The target is a DUF433 domain-containing protein from candidate division MSBL1.

Target sequence: MSETVKEAKIVKDEKMGGAARLEGTRVRVMDIVKKYEILGYSAEEISQAFGVSVKDVFDALSYYQDHREEVRSEIREQRDFVEKYRSSAET

Starting antibody Fv, with heavy (HC) and light (LC) chains each numbered sequentially: VH: EVQLVESGGGLIQPGGSLRLSCVVSGFTISDYSISWIRQAPGKGLEWVSVITSRGETYYADSVKGRFTISRDSSQNTLYLQMNSLRAEDTAVYYCARVLPSGGAWGQGTLVTVSS VL: DIQMTQSPSPLSASVGDRVTITCQASQDIYNDLNWYQQKPGKAPKLLIHDASHLQAGVPSRFSGSGSGTDFTFTISSLQPEDIATYYCQQSDGYPFTFGGGTKVEIK

Predicted starting complex, target first:
């Protein structure tokens, strides 16, 4: 019996608002990219913070390289939406 | 064993300068993001600055333009250059490894800014 | 900046009580929240990282839960040695920010 090598580690489905995420986790690609590009954390630090493998971190960063505008747009939209909603709700 | 030891605190007049040092052992300083965190007497904790494992620096708004974080990997030492000191900078200053565990803090060094 | 609102402050409870401290973030910080214990004259000690992960060597009576904007820290049965000030801290974005602290006292 041959073994099937599982190639996809990134999934998009109805969970997490459709954002790309590591399969079997609630860790989105944008979550990893935020820590890596914006906060300056290493892949090892990110691996430990999210409880995922360093390979998983690199898989997410690899996906990001192919989908940069998708992921960057998600980061911008999240921050803009939450700020506007919270300010409105506090009135 | 992971250890961080701060030094360089003291009494200084407003407008003066001090350089804090944090000597680390048990890990290579450039592999981790290391922060300065301060606590004014009888007050809560305030994050001051970080140098990331990749060498990027960030500062609290209250210290931007006056404080400079740096490191010397050959000495395994973190620095905080504090210029134009104000009375509100009076605090115990801790260095801390923020990630991954956030559990490694120094003992702190007291900086008192007073006439 | 991400504001962290911590309550109650202060808190008095009896030995053996269940103690609950809450922390609210001004925006979604996922699970990027830590809980610290600080005794007078000492550096803070990390108890819980990433909302719910107990630091090694920390007694199991300490726990944390929550995600997004609302987080809870619980001491299941308060002990005399748990007298301290407790801080939440977000590590989702710079500047990192702390809650105002909750001083826990035995009544």
């Amino acid at each position: 019996m041959s073994e099937t090598v599982k190639e996809a580690k990134i999934v998009k489905d109805e969970k997490m608002g459709g954002a790309a995420r590591l399969e079997g986790t609630r860790v989105r690609v944008m979550d990893i990219v935020k820590k890596y590009e914006i906060l300056g954390y290493s892949a090892e630090e990110i691996s430990q913070a999210f409880g995922v493998s360093v390979k998983d971190v690199f898989d997410a960063l690899s996906y990001y390289q192919d989908h940069r505008e998708e992921v960057r747009s998600e980061i911008r939209e999240q921050r803009d939406f939450v700020e506007k909603y919270r300010s409105s709700a506090e009135t | 064993e992971v250890q961080l030891v701060e030094s360089g605190g003291g009494l200084i007049q407003p407008g003066g300068s001090l350089r804090l040092s944090c000597v680390v052992s048990g890990f290579t300083i450039s592999d981790y993001s290391i922060s300065w965190i301060r606590q004014a007497p009888g007050k809560g904790l305030e994050w001051v600055s970080v140098i990331t494992s990749r060498g990027e620096t960030y500062y609290a708004d209250s210290v931007k333009g006056r404080f400079t974080i740096s490191r010397d990997s050959s000495q395994n030492t973190l620095y905080l250059q504090m210029n134009s000191l104000r009375a509100e900078d009076t605090a115990v200053y801790y260095c801390a490894r923020v990630l991954p565990s956030g559990g490694a803090w120094g003992q702190g060094t007291l900086v008192t800014v007073s006439s | 900046d991400i504001q962290m609102t911590q309550s109650p402050s202060p808190l008095s409870a009896s030995v053996g009580d269940r103690v609950t401290i809450t922390c609210q973030a001004s925006q979604d910080i996922y699970n990027d929240l830590n809980w610290y214990q600080q005794k007078p004259g000492k550096a803070p000690k990390l108890l819980i990282h990433d909302a719910s992960h107990l630091q090694a060597g920390v007694p199991s009576r300490f726990s944390g839960s929550g995600s997004g904007t609302d987080f809870t820290f619980t001491i299941s049965s308060l002990q005399p040695e748990d007298i301290a000030t407790y801080y939440c801290q977000q590590s989702d974005g710079y500047p990192f920010t702390f809650g105002g602290g909750t001083k826990v006292e035995i009544k």

Every structure and effect described here comes from a computed model of the interface, and none is measured.

## Round 1: HC S101P and G102S

Predicted affinity after HC S101P and G102S is improved, and this pair becomes the baseline. Neither CDR-H3 residue holds a steady contact beforehand. Now HC P101 rests against target Q48 and A49, while HC S102 stays free. The pose also shifts, and HC R54 gains a hydrogen bond to the target Y41 backbone. Proline may add nonpolar surface and stiffen the loop, though the two replacements cannot be separated.

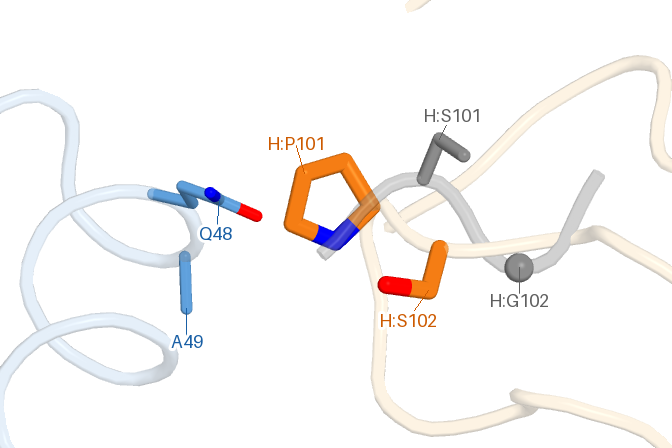
HC S101P and G102S, with old side chains in gray, new ones in orange, and target Q48 and A49 in blue. These views use one predicted model apiece and draw its polar contacts as dashes; a bond that most other predictions lack is treated as absent in the text.

## Round 2: LC H53N

The LC H53N variant's predicted affinity is essentially maintained, and the baseline stays. Neither histidine nor asparagine engages the target steadily from this CDR-L2 position, so there is probably little to gain or lose.

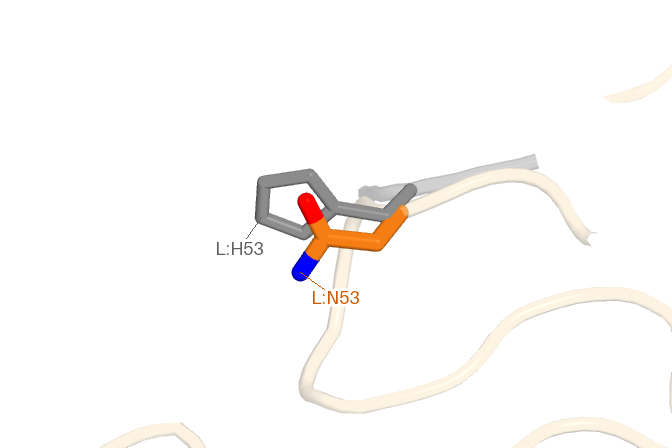
LC H53N, with no target residue near enough to draw.

## Round 3: LC S91D and G93L

What LC S91D and G93L produce in the model is tighter binding, and both are kept. In CDR-L3, position 91 still grazes target L39 but leaves Y41, while position 93 now brushes target I38 as well as L39.

The clearer changes lie across the interface. HC S33 settles against target Y41, and HC T52 and S53 gain hydrogen bonds to the target backbone at G40 and S42, respectively. HC R54 loses its bond to target Y41, and HC P101 leaves target Q48. The benefit may therefore come from how the whole Fv sits.

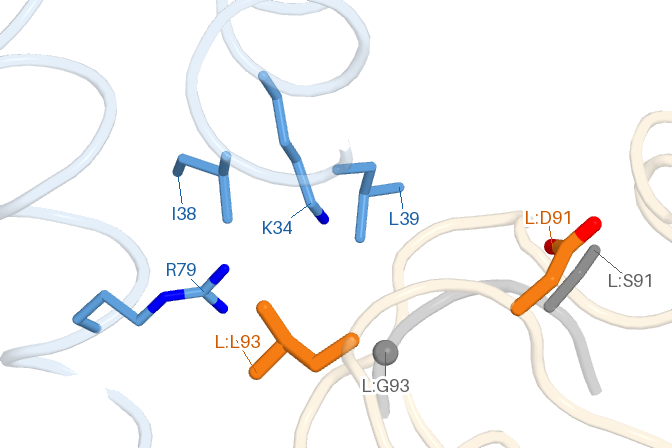
LC S91D and G93L with target K34, I38, L39 and R79.

## Round 4: HC S33V and S53D

Computed affinity after HC S33V and S53D is sharply reduced, so neither is kept. In the baseline, both serines hydrogen-bond to target E45, from CDR-H1 and CDR-H2 respectively. The variant cannot be placed reliably, which leaves only inference: valine removes a hydroxyl, and aspartate would bring a negative charge up to the glutamate.

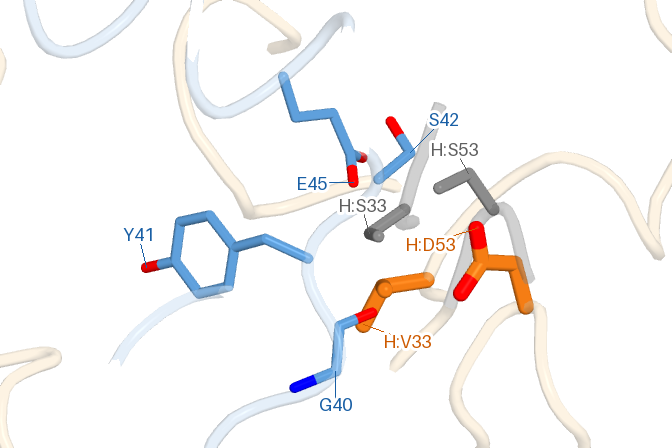
HC S33V and S53D with target G40, Y41, S42 and E45.

## Round 5: HC T52L and LC L93G

With HC T52L and the reversion LC L93G, predicted affinity falls steeply, and the baseline stands. HC T52, in CDR-H2, lies against target G40 and hydrogen-bonds to its backbone, whereas LC L93 only skims target I38 and L39. The variant has no trustworthy pose, and either replacement could be responsible.

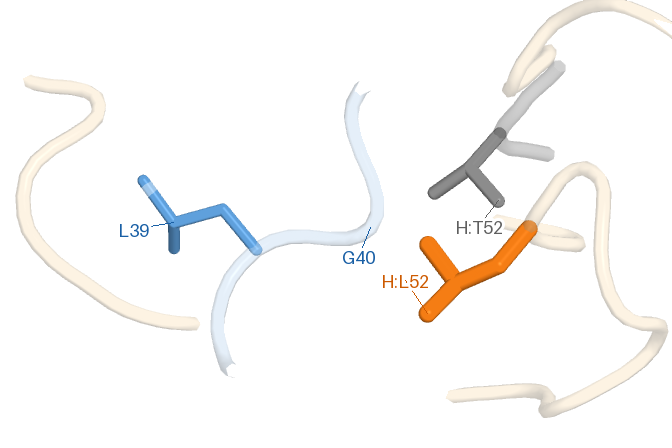
HC T52L with target L39 and G40.

## Round 6: HC T52L

What HC T52L produces alone is much weaker predicted binding, so it is dropped. The pose is again uncertain, but this replacement is enough to do the damage with LC L93 still present. Leucine is larger than threonine and has no hydroxyl, which probably suits the close approach to target G40 poorly.

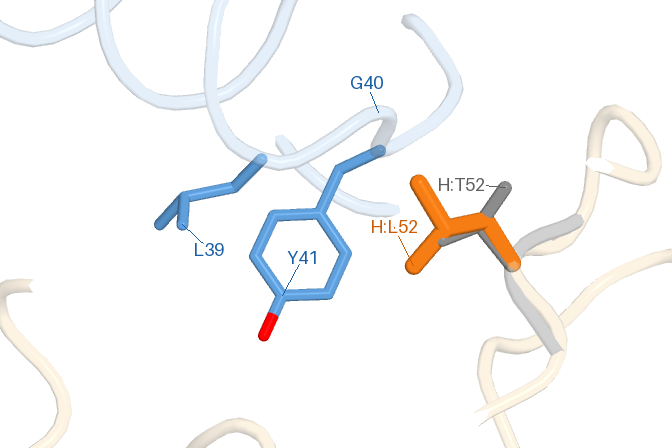
HC T52L laid onto the earlier design's pose, with target L39, G40 and Y41.

## Round 7: LC N31K

Modelled affinity after LC N31K is improved, and the lysine joins the baseline. This CDR-L1 position has no persistent target contact before or after, but neighbouring LC Y30 gains packing against target R28. That suggests an indirect effect on how the loop presents its tyrosine.

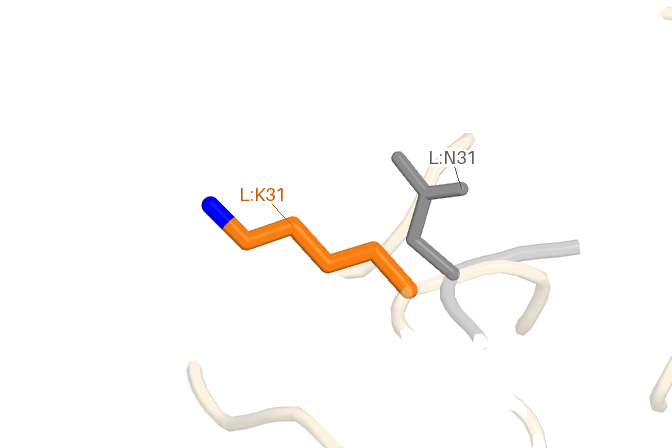
LC N31K, with no target residue within drawing range.

## Round 8: HC T52L

On the updated baseline, the HC T52L variant's predicted affinity decreases greatly, and it is set aside. This time there is a pose to read. Leucine still lies against target G40 but loses the backbone hydrogen bond, and adjacent HC S53 loses its bonds to target S42 and E45. New packing of HC Y32 against target E45 does not compensate. The leucine appears to disrupt its neighbour's polar contacts along with its own.

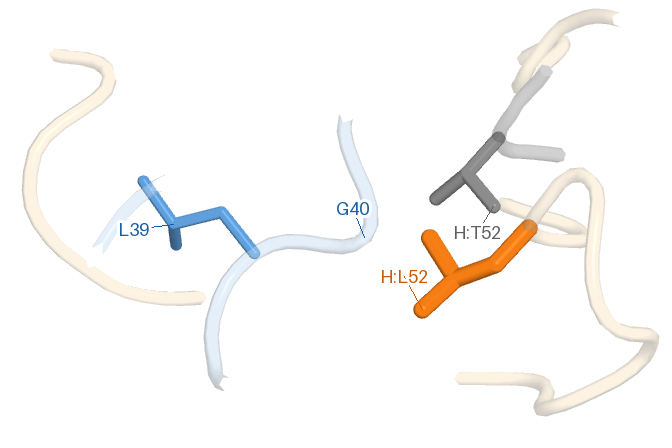
HC T52L beside target L39 and G40.

## Round 9: HC R54L

What HC R54L produces is far weaker computed binding, so arginine stays. From CDR-H2, it hydrogen-bonds to the target Y36 backbone and stretches along Y36, G40, Y41 and S42. Leucine manages only glancing contact with target Y36 and G40, presumably lacking both the reach and the hydrogen-bond donors this surface needs.

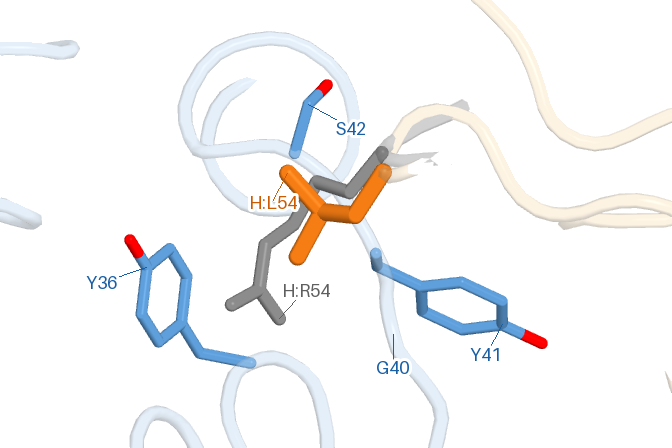
HC R54L with target Y36, G40, Y41 and S42.

## Round 10: HC E56G, LC Y30S and LC F96L

Predicted affinity after HC E56G, LC Y30S and LC F96L is about unchanged, and none is carried forward. HC position 56 gives up a faint contact with target G40. LC S30 retains a hydrogen bond to target R28 without the tyrosine's packing against R28 and Q78, and LC L96 loses the phenylalanine's contact with target L39.

Elsewhere, HC S53 loses a bond to target S42, and HC L99 leaves target K35. In return, HC P101 regains target Q48, and target K35 picks up a salt bridge from LC D32 and a hydrogen bond from the LC D91 backbone. Gains and losses plausibly cancel.

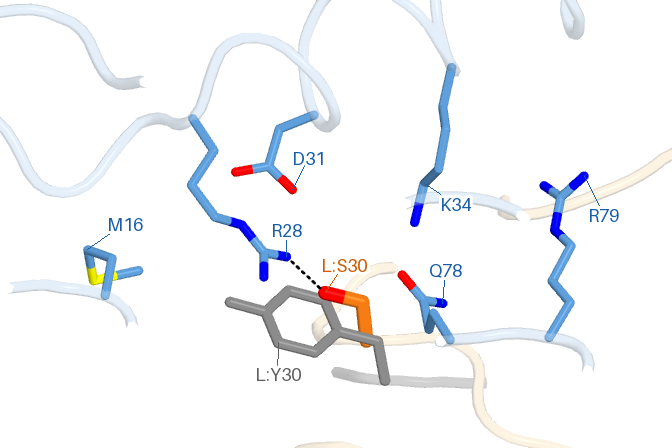
LC Y30S with target M16, R28, D31, K34, Q78 and R79.

## Round 11: HC I29V, E56S and G103P

With HC I29V, E56S and G103P, one in each heavy-chain CDR, predicted affinity increases, and all three enter the baseline. None of the new residues contacts the target steadily, and the glutamate's light touch on target G40 disappears. HC Y32 gains packing against target E45, while HC S53 loses a bond to target S42 and HC L99 leaves target K35. These contacts do not clearly explain the gain, which may reflect loop shape.

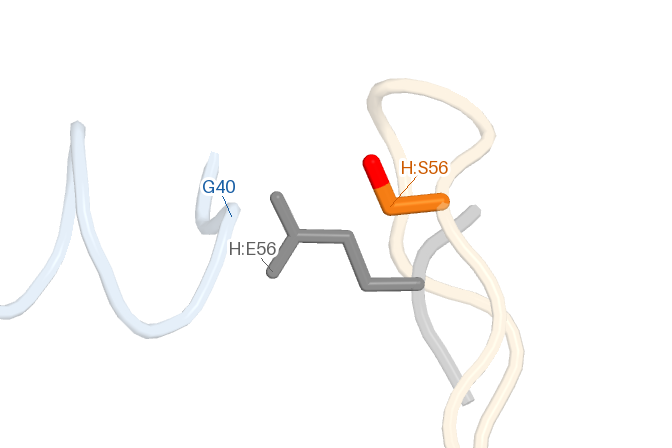
HC E56S with target G40.

## Round 12: HC Y58K

What HC Y58K produces is practically unaltered binding in the model, so the baseline keeps its tyrosine. That CDR-H2 residue only grazes target I38, and lysine finds no lasting partner. The contact seems dispensable.

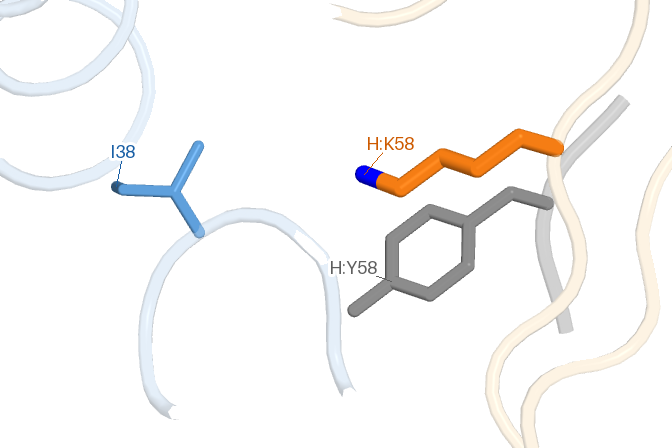
HC Y58K with target I38.

## Round 13: HC S53Q

Expected affinity after HC S53Q is greatly reduced, and serine is retained. Its hydrogen bonds to target E45 and the S42 backbone give way to a bond to the target Y41 backbone and packing against S42. Both neighbours suffer too: HC T52 loses its bond to target G40, and HC R54 comes off target Y41 and S42. Glutamine is polar, but apparently too long to let CDR-H2 sit closely.

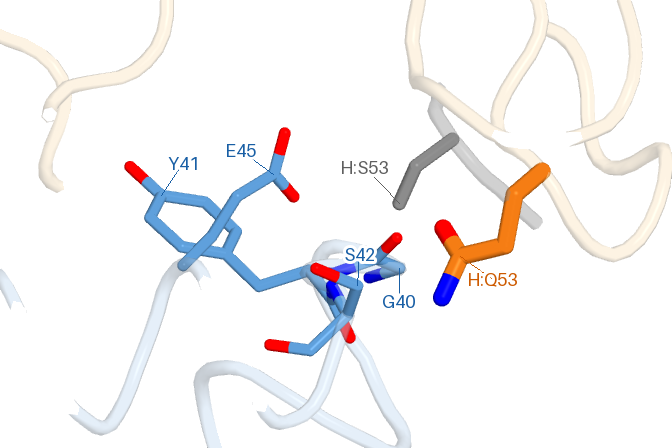
HC S53Q with target G40, Y41, S42 and E45.

## Round 14: HC D31S

The HC D31S variant's computed affinity holds roughly level, leaving the baseline as it is. Either side chain at this CDR-H1 position only skims target S42 and E45. Removing a negative charge near the glutamate might seem useful, but the contact is probably too marginal to matter.

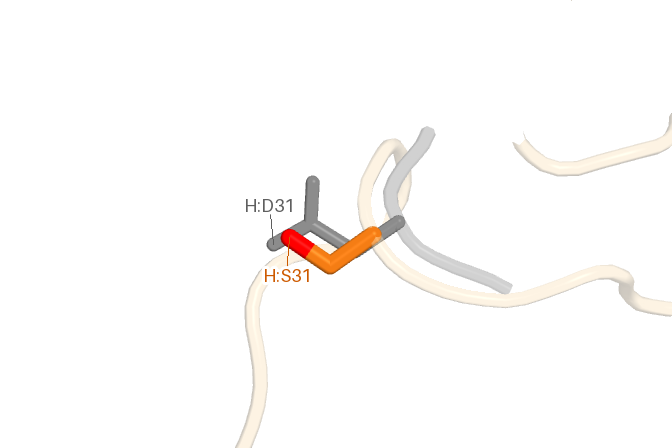
HC D31S, with no target residue close enough to show.

## Round 15: HC L99Y and LC Y30R

What HC L99Y and LC Y30R produce is much weaker predicted binding, and both are discarded. In CDR-H3, leucine lies against target Y41, E45 and A49, of which tyrosine keeps only A49. LC R30 trades the ring's packing against target R28 for a salt bridge to target D31 and a hydrogen bond to Q78, but sits near the positive target R28 and K34.

HC S33 also comes off target Y41, and LC D32 loses its salt bridge to target K34. Poorer packing and charge repulsion could both contribute, and neither replacement is tested alone.

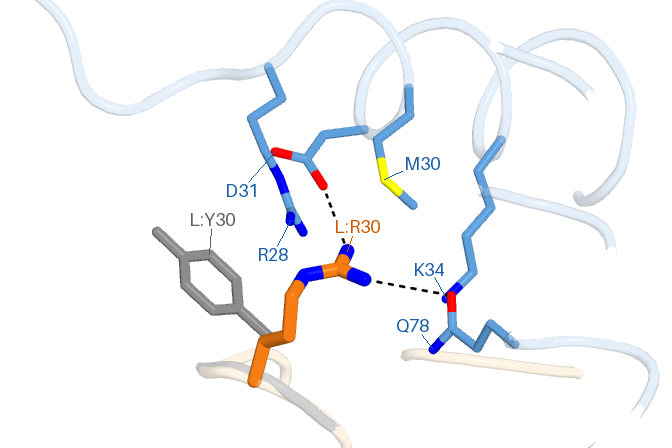
LC Y30R, with the old binder laid onto the new pose, among target R28, M30, D31, K34 and Q78.

## The resulting design

The best design is the baseline from round 11, predicted to bind far better than the start. It carries HC I29V, E56S, S101P, G102S and G103P, together with LC N31K, S91D and G93L.

Its sequence is: VH: EVQLVESGGGLIQPGGSLRLSCVVSGFTVSDYSISWIRQAPGKGLEWVSVITSRGSTYYADSVKGRFTISRDSSQNTLYLQMNSLRAEDTAVYYCARVLPPSPAWGQGTLVTVSS VL: DIQMTQSPSPLSASVGDRVTITCQASQDIYKDLNWYQQKPGKAPKLLIHDASHLQAGVPSRFSGSGSGTDFTFTISSLQPEDIATYYCQQDDLYPFTFGGGTKVEIK

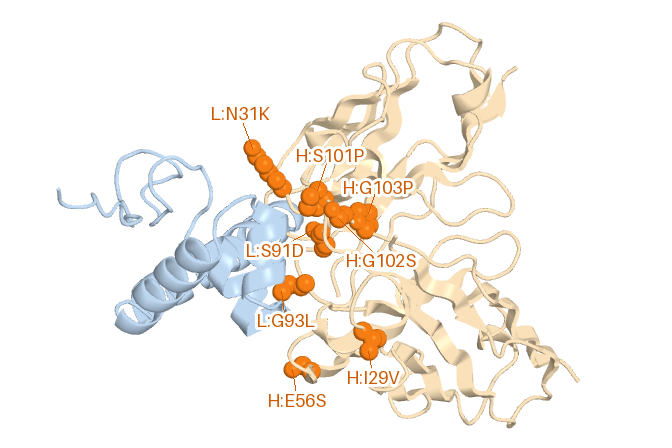
The final complex, with the target in pale blue, the binder in pale orange, and side chains that differ from the start as orange spheres.

## What this target wants

The predictions favor a close, hydrogen-bonded fit of CDR-H2 against target G40 to S42 and nearby Y36 and E45. That means small hydroxyl-bearing side chains at HC T52 and S53, and the long reach of HC R54. Beside them, the small HC S33, aromatic HC Y32 and nonpolar HC L99 and P101 cover target Y41, E45 and A49.

On the light chain, the favored model sets acidic D32 and D92 against target K34, with LC D92 also reaching target R79. Aromatic LC Y94 and F96 meet target L39, and LC Y30 meets target R28, although smaller residues at LC 30 and 96 are tolerated in one combination.

The predictions argue against leucine at HC 52 or 54 and glutamine at HC 53. More tentatively, since the evidence comes from paired replacements, they disfavor valine at HC 33, an acid at HC 53, tyrosine at HC 99 and a positive charge at LC 30. The predicted gains all come from positions that have little or no target contact beforehand, so the approach they favor is to preserve the polar core and vary the loop residues around it.